User: My target is the D-isomer specific 2-hydroxyacid dehydrogenase catalytic domain-containing protein from Actinomycetota, and my binder is a nanobody.

Target sequence: MSVVAYAPDLIDRSKLSAAAPELRFVNRPGDLAAAAVGAELVVVDLARPGVLEVLAEVTAVARVIGFGSHVDRATLEQADAAGCEAMPRSQFFRSLGELLSP

Starting nanobody: EVQLVESGGGLVQPGGSLRLSCAASRFIGGIFYDYWVRQAPGKGLEWVSEISRFLGFKKYPDSVKGRFTISRDNAKNTLYLQMNSLRPEDTAVYYCAAARGKPKSPSRLRFLYRGQGTLVTVSS

Predicted complex (target, then binder):
Amino acid sequence: MSVVAYAPDLIDRSKLSAAAPELRFVNRPGDLAAAAVGAELVVVDLARPGVLEVLAEVTAVARVIGFGSHVDRATLEQADAAGCEAMPRSQFFRSLGELLSP
Amino acid sequence: EVQLVESGGGLVQPGGSLRLSCAASRFIGGIFYDYWVRQAPGKGLEWVSEISRFLGFKKYPDSVKGRFTISRDNAKNTLYLQMNSLRPEDTAVYYCAAARGKPKSPSRLRFLYRGQGTLVTVSS
């Protein structure tokens, strides 16, 4: 499965790489839409500045899963409204095997 | 083997109400969204509600917003659709469905599981 991710946290990147060794990272939210072309899945850290602003553009070209704090329902709801599959952080990392498998 | 079984359909007058139920035979891992979809005679599938299974965010198309309410009872593994202020154009076979993720558009729904359907007829 071709996966593109924006997740700057080094521990998060390590977990993502272990679950999807062929995953590609982008370094800026603004690079997501271009990188998403042809990707089967895009993964984003919703807590990062700039991510919410690009979600509608990215969801137009790819399936997007976003993880964020369970107490920040406003961010999760805004991501969901933009077409992103929003999840609490703990649920996302617990489900990585299912989510990143074909 | 997972089975989804819809119930609660029937004949109702315009302005009336019905409550549909969808029971799953067991819990299904890897499912994050539940849907009600409908198919009017001679037409394709139309989504009419979505609930995110773990966050509870609900969505409706404009055609039913304010009249239909989706809900889920996780203890009973059952999905509901409360339909109020029914109109003749709501006449359709209604299906519940389970999905791993969001469809790319409302008109191109992809489901891992879908029930056999329950008929709702709204007529004088």
């Amino acid at each position: 499965m071709s996966v593109v991710a924006y997740a700057p946290d080094l521990i998060d990147r390590s977990k993502l790489s272990a679950a999807a060794p062929e995953l590609r990272f982008v370094n800026r939210p603004g690079d997501l839409a271009a990188a998403a072309v042809g990707a089967e899945l895009v993964v984003v850290d919703l807590a990062r500045p700039g991510v919410l602003e690009v979600l509608a553009e990215v969801t137009a070209v790819a399936r997007v899963i976003g993880f964020g704090s369970h107490v920040d329902r406003a961010t999760l709801e805004q991501a969901d409204a933009a077409g992103c599959e929003a999840m609490p952080r703990s649920q996302f990392f617990r489900s990585l095997g299912e989510l990143l498998s074909p | 083997e997972v089975q989804l079984v819809e119930s609660g359909g029937g004949l109702v007058q315009p302005g009336g109400s019905l409550r549909l139920s969808c029971a799953a035979s067991r819990f299904i891992g890897g499912i994050f969204y539940d849907y009600w979809v409908r198919q009017a005679p001679g037409k394709g599938l139309e989504w009419v509600s979505e609930i995110s299974r773990f966050l509870g965010f609900k969505k409706y198309p404009d055609s039913v917003k304010g009249r239909f309410t989706i809900s889920r009872d996780n203890a009973k593994n059952t999905l509901y659709l409360q339909m109020n202020s029914l109109r003749p154009e709501d006449t359709a076979v209604y299906y519940c469905a389970a999905a791993r993720g969001k469809p790319k558009s409302p008109s191109r729904l992809r489901f891992l599981y879908r029930g056999q359907g329950t008929l709702v007829t709204v007529s004088s």

What is the site like?

Reply: It centers on a target strand, E85 to P88, and nearby helices and loops. It offers acidic D80, E85 and E98, basic R63 and R73, and nonpolar L76, M87 and P88. Numbering is sequential along each chain, with no antibody scheme. All structures and outcomes here come from computation, not experiment.

User: How does binding shift, if at all, with R100E in the binder?

Reply: It is predicted to shift downward. In CDR3, R100 only grazes target R63, E85 and E98, and with glutamate the binder has no reliable placement. Repulsion from the target's glutamates is a possible cause. The starting nanobody remains the best design so far.

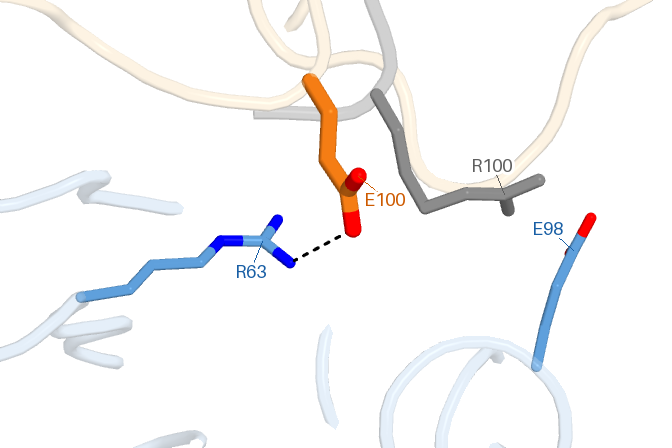
R100E is shown with the old side chain in gray, the new one in orange, and target R63 and E98 in blue. Only one of the repeated predictions is pictured each time, with dashes for its possible hydrogen bonds; some don't hold up in repeat predictions, and the text doesn't count them.

User: Is binding lost with F32R+S52N+G101R?

Reply: No, a gain is predicted. In CDR1, F32 rests against target M87, Q91 and L99, whereas arginine keeps M87 and forms a salt bridge with E85. Binder N52 in CDR2 brushes the target, and R101 in CDR3 lies against target R63, although both new arginines share its charge. Binder K59 and K102 lose backbone hydrogen bonds. The salt bridge may outweigh these costs, but no substitution is tested alone. All three carry forward.

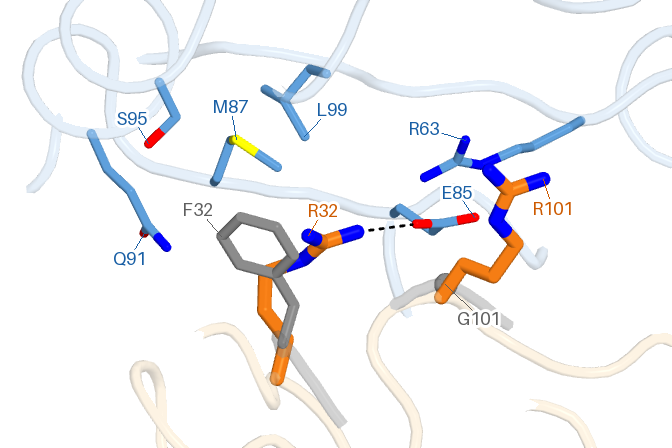
F32R and G101R are shown with target R63, E85, M87, Q91 and L99.

User: Would the binder bind better or worse after I28T?

Reply: Neither, it is expected to be similar. Neither side chain at this CDR1 position holds a contact with the target, which may be why the swap matters little. I28 stays.

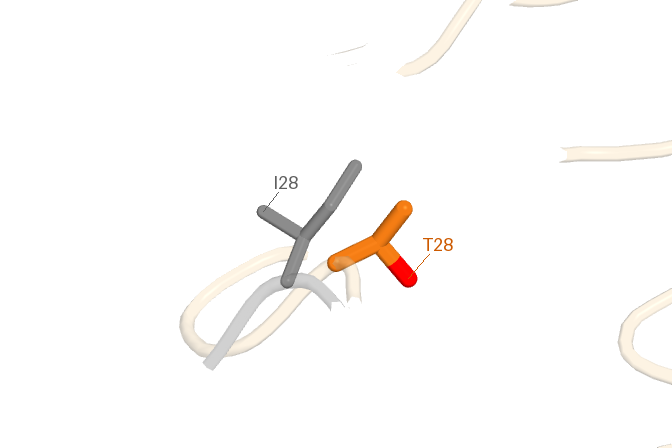
I28T is shown with no target residue close enough to draw.

User: How does binding shift with G30S+R32F+L112E?

Reply: It shifts sharply downward in the prediction. Binder S30 in CDR1 settles against target E98, while position 112 in CDR3 stays out of contact. F32 touches target M87 and L99 but cannot keep the salt bridge to E85. That loss may contribute, even though binder K59 gains a bridge to target D80. The variant is dropped.

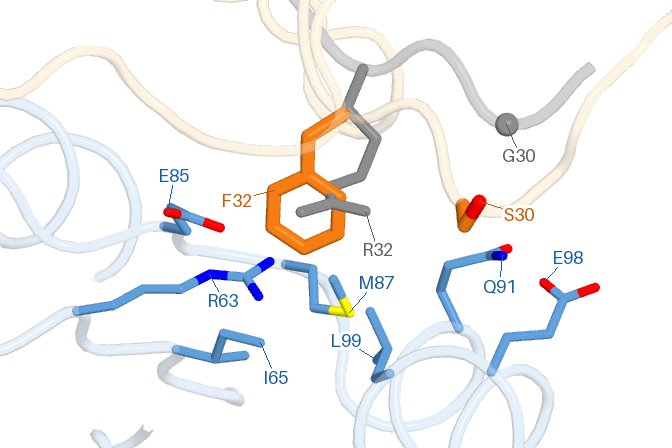
R32F and G30S are shown with target R63, E85, M87, E98 and L99.

User: Is binding lost with K104R?

Reply: No, predicted binding improves. This CDR3 lysine only skims target A62 and R63. Arginine lies against both and hydrogen bonds to the target backbone at T59, A60 and A62. Its broad guanidinium group can donate to several carbonyls at once, which probably suits this junction of helix and loop. K104R joins the best design so far.

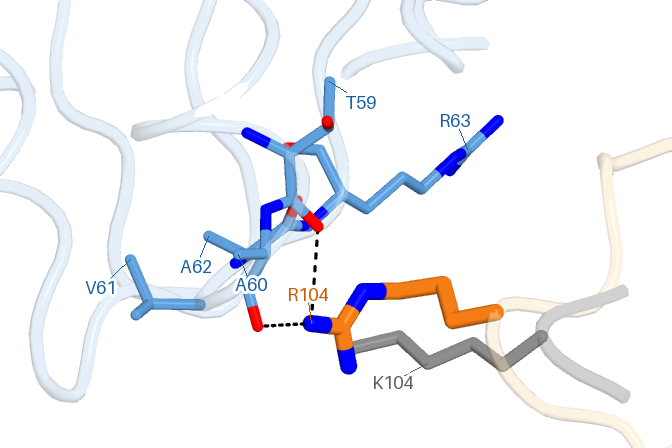
K104R is shown with target residues T59 through R63.

User: Would binding be better or worse after R32P+Y33I+R104I?

Reply: Worse, according to the prediction. P32 loses the salt bridge to target E85, I33 hardly reaches that glutamate where tyrosine leans on it, and I104 cannot make arginine's hydrogen bonds. The binder also moves, breaking the bridge from its K102 to target D80. Any of these could matter, and none of the substitutions is kept.

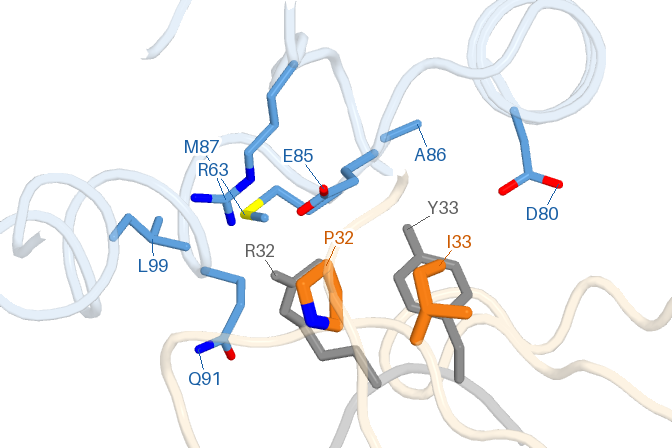
R32P and Y33I are shown with target R63, D80, E85 and M87.

User: Can you tell me how binding shifts, if at all, with K102L?

Reply: Predicted binding falls steeply. In CDR3, K102 forms a salt bridge with target D80 and runs along G83, C84 and E85. Leucine holds none of these contacts, and the binder changes position. This lone substitution suggests that the spot needs a long, positively charged side chain. K102 stays.

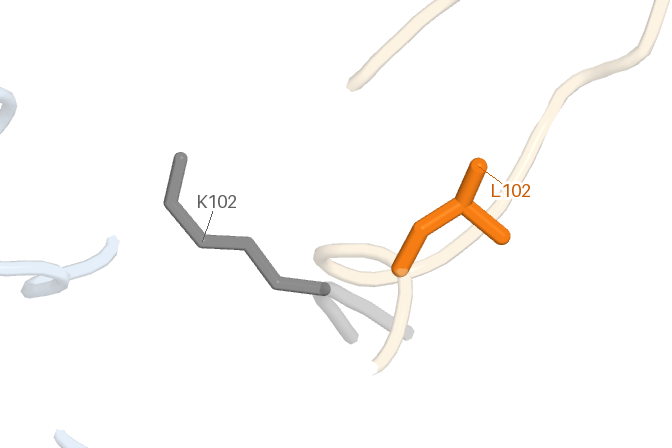
K102L is shown with the old binder laid onto the new pose and no target residue close enough to draw.

User: Is binding lost with L55N+F57Y+K102R?

Reply: Yes, it is predicted to decline greatly. In CDR2, L55 sits against target L76, A86 and P88, and F57 covers target R73, L76, E77 and D80. The variant finds no dependable pose, so its contacts, including those of R102, are unknown. Added polarity may spoil the CDR2 packing. The best design so far is unchanged.

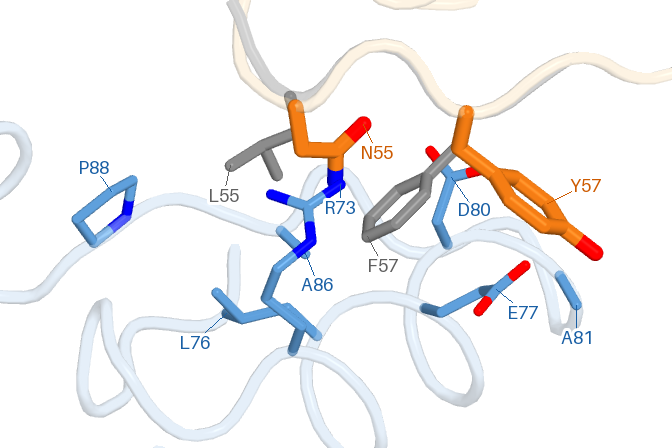
L55N and F57Y are shown laid onto the earlier design's pose, with target R73, L76, E77, D80 and P88.

User: Would the binder bind better or worse after F54L+R100K+K102R?

Reply: Neither, computed binding is similar. L54 in CDR2 keeps the contact with target P88 and adds Q91, while K100 loses a faint touch on target E85. R102 preserves the salt bridge to target D80 and adds hydrogen bonds to the backbone of D80, G83 and C84. Arginine thus seems tolerated at 102, but the variant is not adopted.

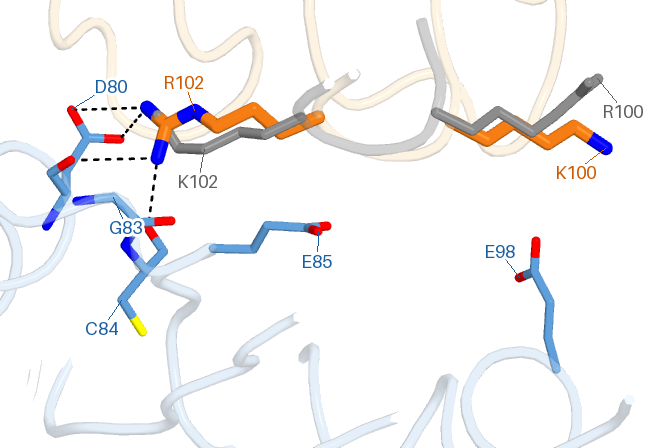
K102R and R100K are shown with target D80, G83, C84, E85 and E98.

User: Which way, if any, does binding move with Y33V+F57V+K59R?

Reply: Far downward, as modelled. The valines remove the rings that rest on target E85 and on the helix from R73 to D80, while the replaced K59 in CDR2 makes only glancing contact. The variant cannot be placed with confidence. Valine is plausibly too short to fill in for the rings, and the variant is set aside.

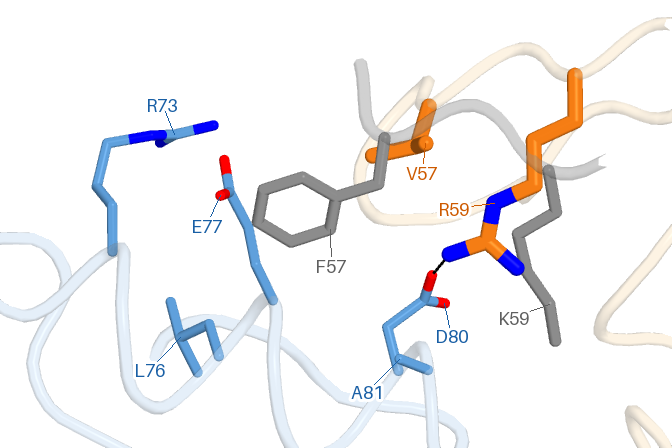
F57V and K59R are shown with target R73, L76, E77, D80 and A81.

User: Is binding lost with D34M+F54L+R110Y?

Reply: No, it is predicted to strengthen. L54 meets target P88 as phenylalanine does, and binder positions 34 in CDR1 and 110 in CDR3 have no lasting target contact before or after. Those contacts don't explain the gain. This becomes the best design so far, and in its model binder R32 and R100 both pair with target E98.

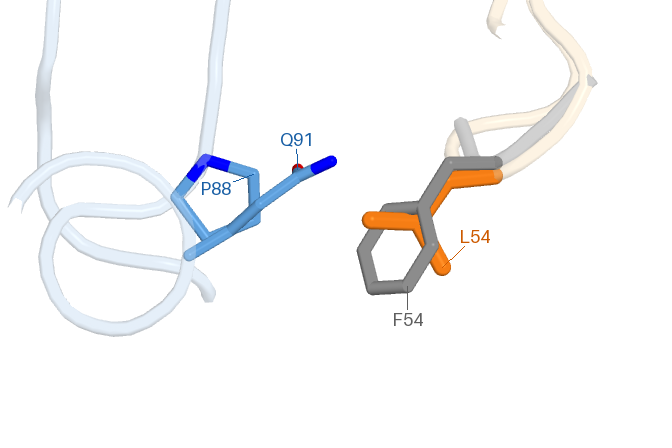
F54L is shown with target P88 and Q91.

User: Would binding be better or worse after R101T+R108D+Y110P?

Reply: Much worse, the prediction says. T101 touches target R63 and E85 without arginine's like-charge pairing, and binder R32 switches from target E98 to E85. Binder positions 108 and 110 remain off the interface, so the contacts offer no clear cause. Proline or the added negative charge might disturb CDR3. Nothing carries forward.

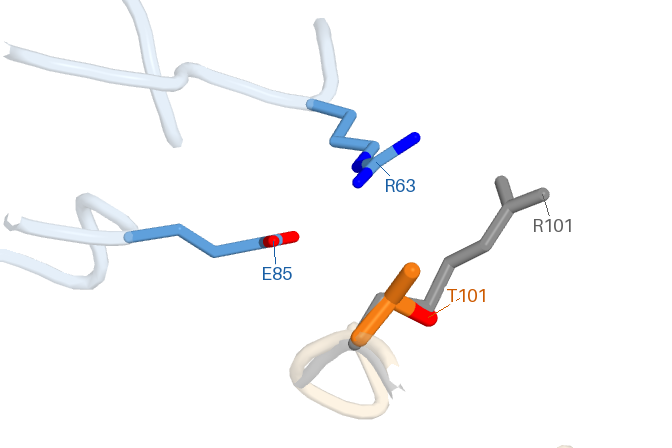
R101T is shown with target R63 and E85.

User: How does binding shift with R32F+N52T+R104K?

Reply: A large drop is predicted, with no trustworthy pose. The variant removes R32, which pairs with target E98, and R104, which hydrogen bonds to the backbone of target T59. Binder N52 has little contact to lose. Losing the arginines is a likely cause, though the effects cannot be separated. The variant is discarded.

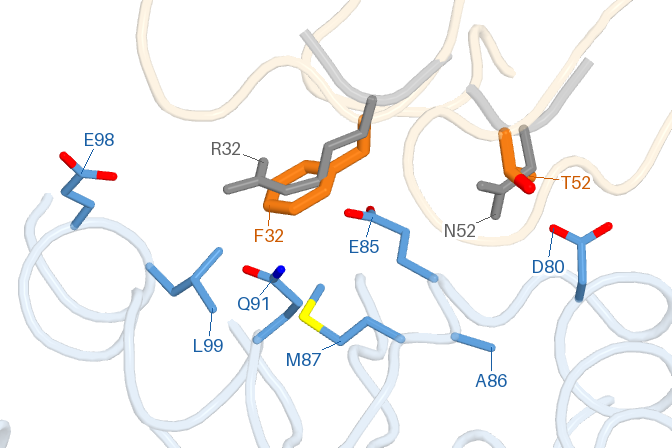
R32F and N52T are shown with target D80, E85, A86, M87 and E98.

User: Is binding lost with R32K+R100K+K102R?

Reply: Yes, predicted binding declines. K32 still touches target M87, but neither lysine keeps its salt bridge to target E98. R102 again bridges to target D80 and bonds to the nearby backbone. Since R100K+K102R appears harmless alongside F54L, suspicion falls on R32K, although the surrounding design now differs. The best design so far stands.

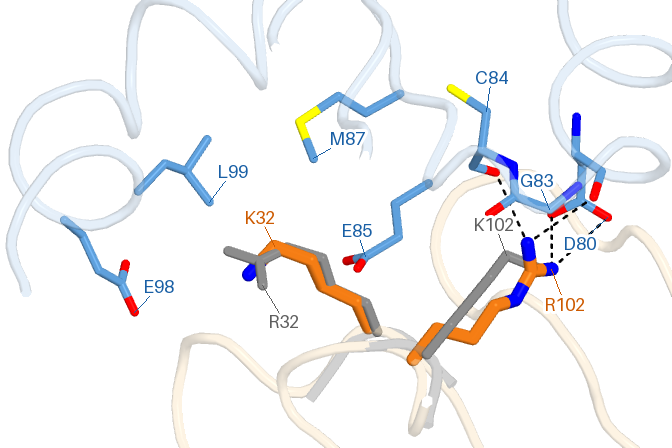
K102R and R32K are shown with target D80, G83, C84, M87 and E98.

User: Would the binder bind better or worse after R32L+L55Y+R100D?

Reply: Worse, as computed. Y55 keeps leucine's contacts with target L76 and P88 and its backbone hydrogen bond to R73. L32 and D100 only brush the target, and both lose the bridge to its E98. That lost charge pairing seems the likelier cause, and the variant is not kept.

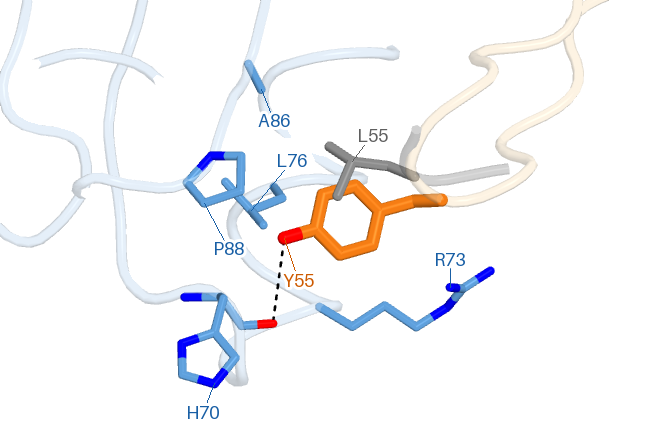
L55Y is shown with target H70, R73, L76, A86 and P88.

User: How does binding shift, if at all, with L54M+R101K+R104G?

Reply: It is expected to shift far downward. M54 loses hold of target P88, while K101 sits against target R63 much as arginine does. G104 has no side chain to reach target T59, A62 or R63, and binder R32 loses its bridge to target E98. The loss at 104 probably contributes, and the variant is left behind.

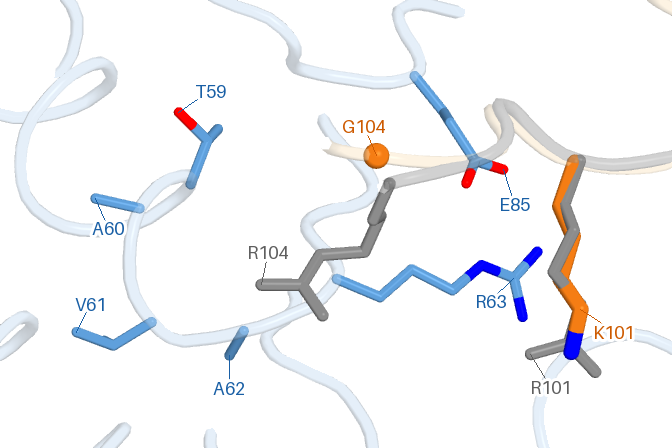
R104G and R101K are shown with target T59 through R63 and E85.

User: Which design is best overall?

Reply: The one carrying F32R+D34M+S52N+F54L+G101R+K104R+R110Y. It is predicted to bind far better than the start, with a confidently modelled interface.

Its sequence: EVQLVESGGGLVQPGGSLRLSCAASRFIGGIRYMYWVRQAPGKGLEWVSEINRLLGFKKYPDSVKGRFTISRDNAKNTLYLQMNSLRPEDTAVYYCAAARRKPRSPSRLYFLYRGQGTLVTVSS

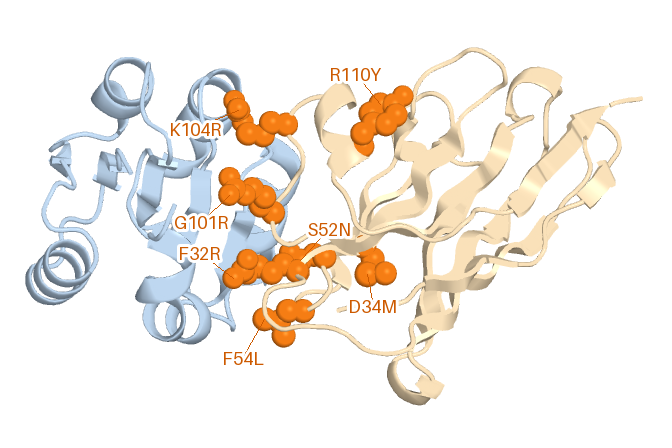
The final complex is shown with the target in pale blue, the binder in pale orange and side chains that differ from the start as orange spheres.

User: What does this target want from a binder?

Reply: The predictions favor long, positively charged side chains facing its acidic residues and exposed backbone. Single substitutions give the clearest evidence, supporting binder K102 beside target D80, where arginine also seems acceptable, and binder R104 at the target backbone near T59. Arginines at binder positions 32 and 100, within reach of target E85 or E98, also appear favored.

Around these charges, the predictions favor nonpolar and aromatic packing: binder Y33 on target E85, leucine or phenylalanine at binder 54 on target P88, and binder L55 and F57 around target L76. That evidence is less direct because it comes from combined substitutions.

They disfavor leucine at binder 102 and an acidic residue at 100. Variants that shrink the binder's rings at 33 or 57, or replace its arginines at 32 or 104, are also consistently predicted to bind worse.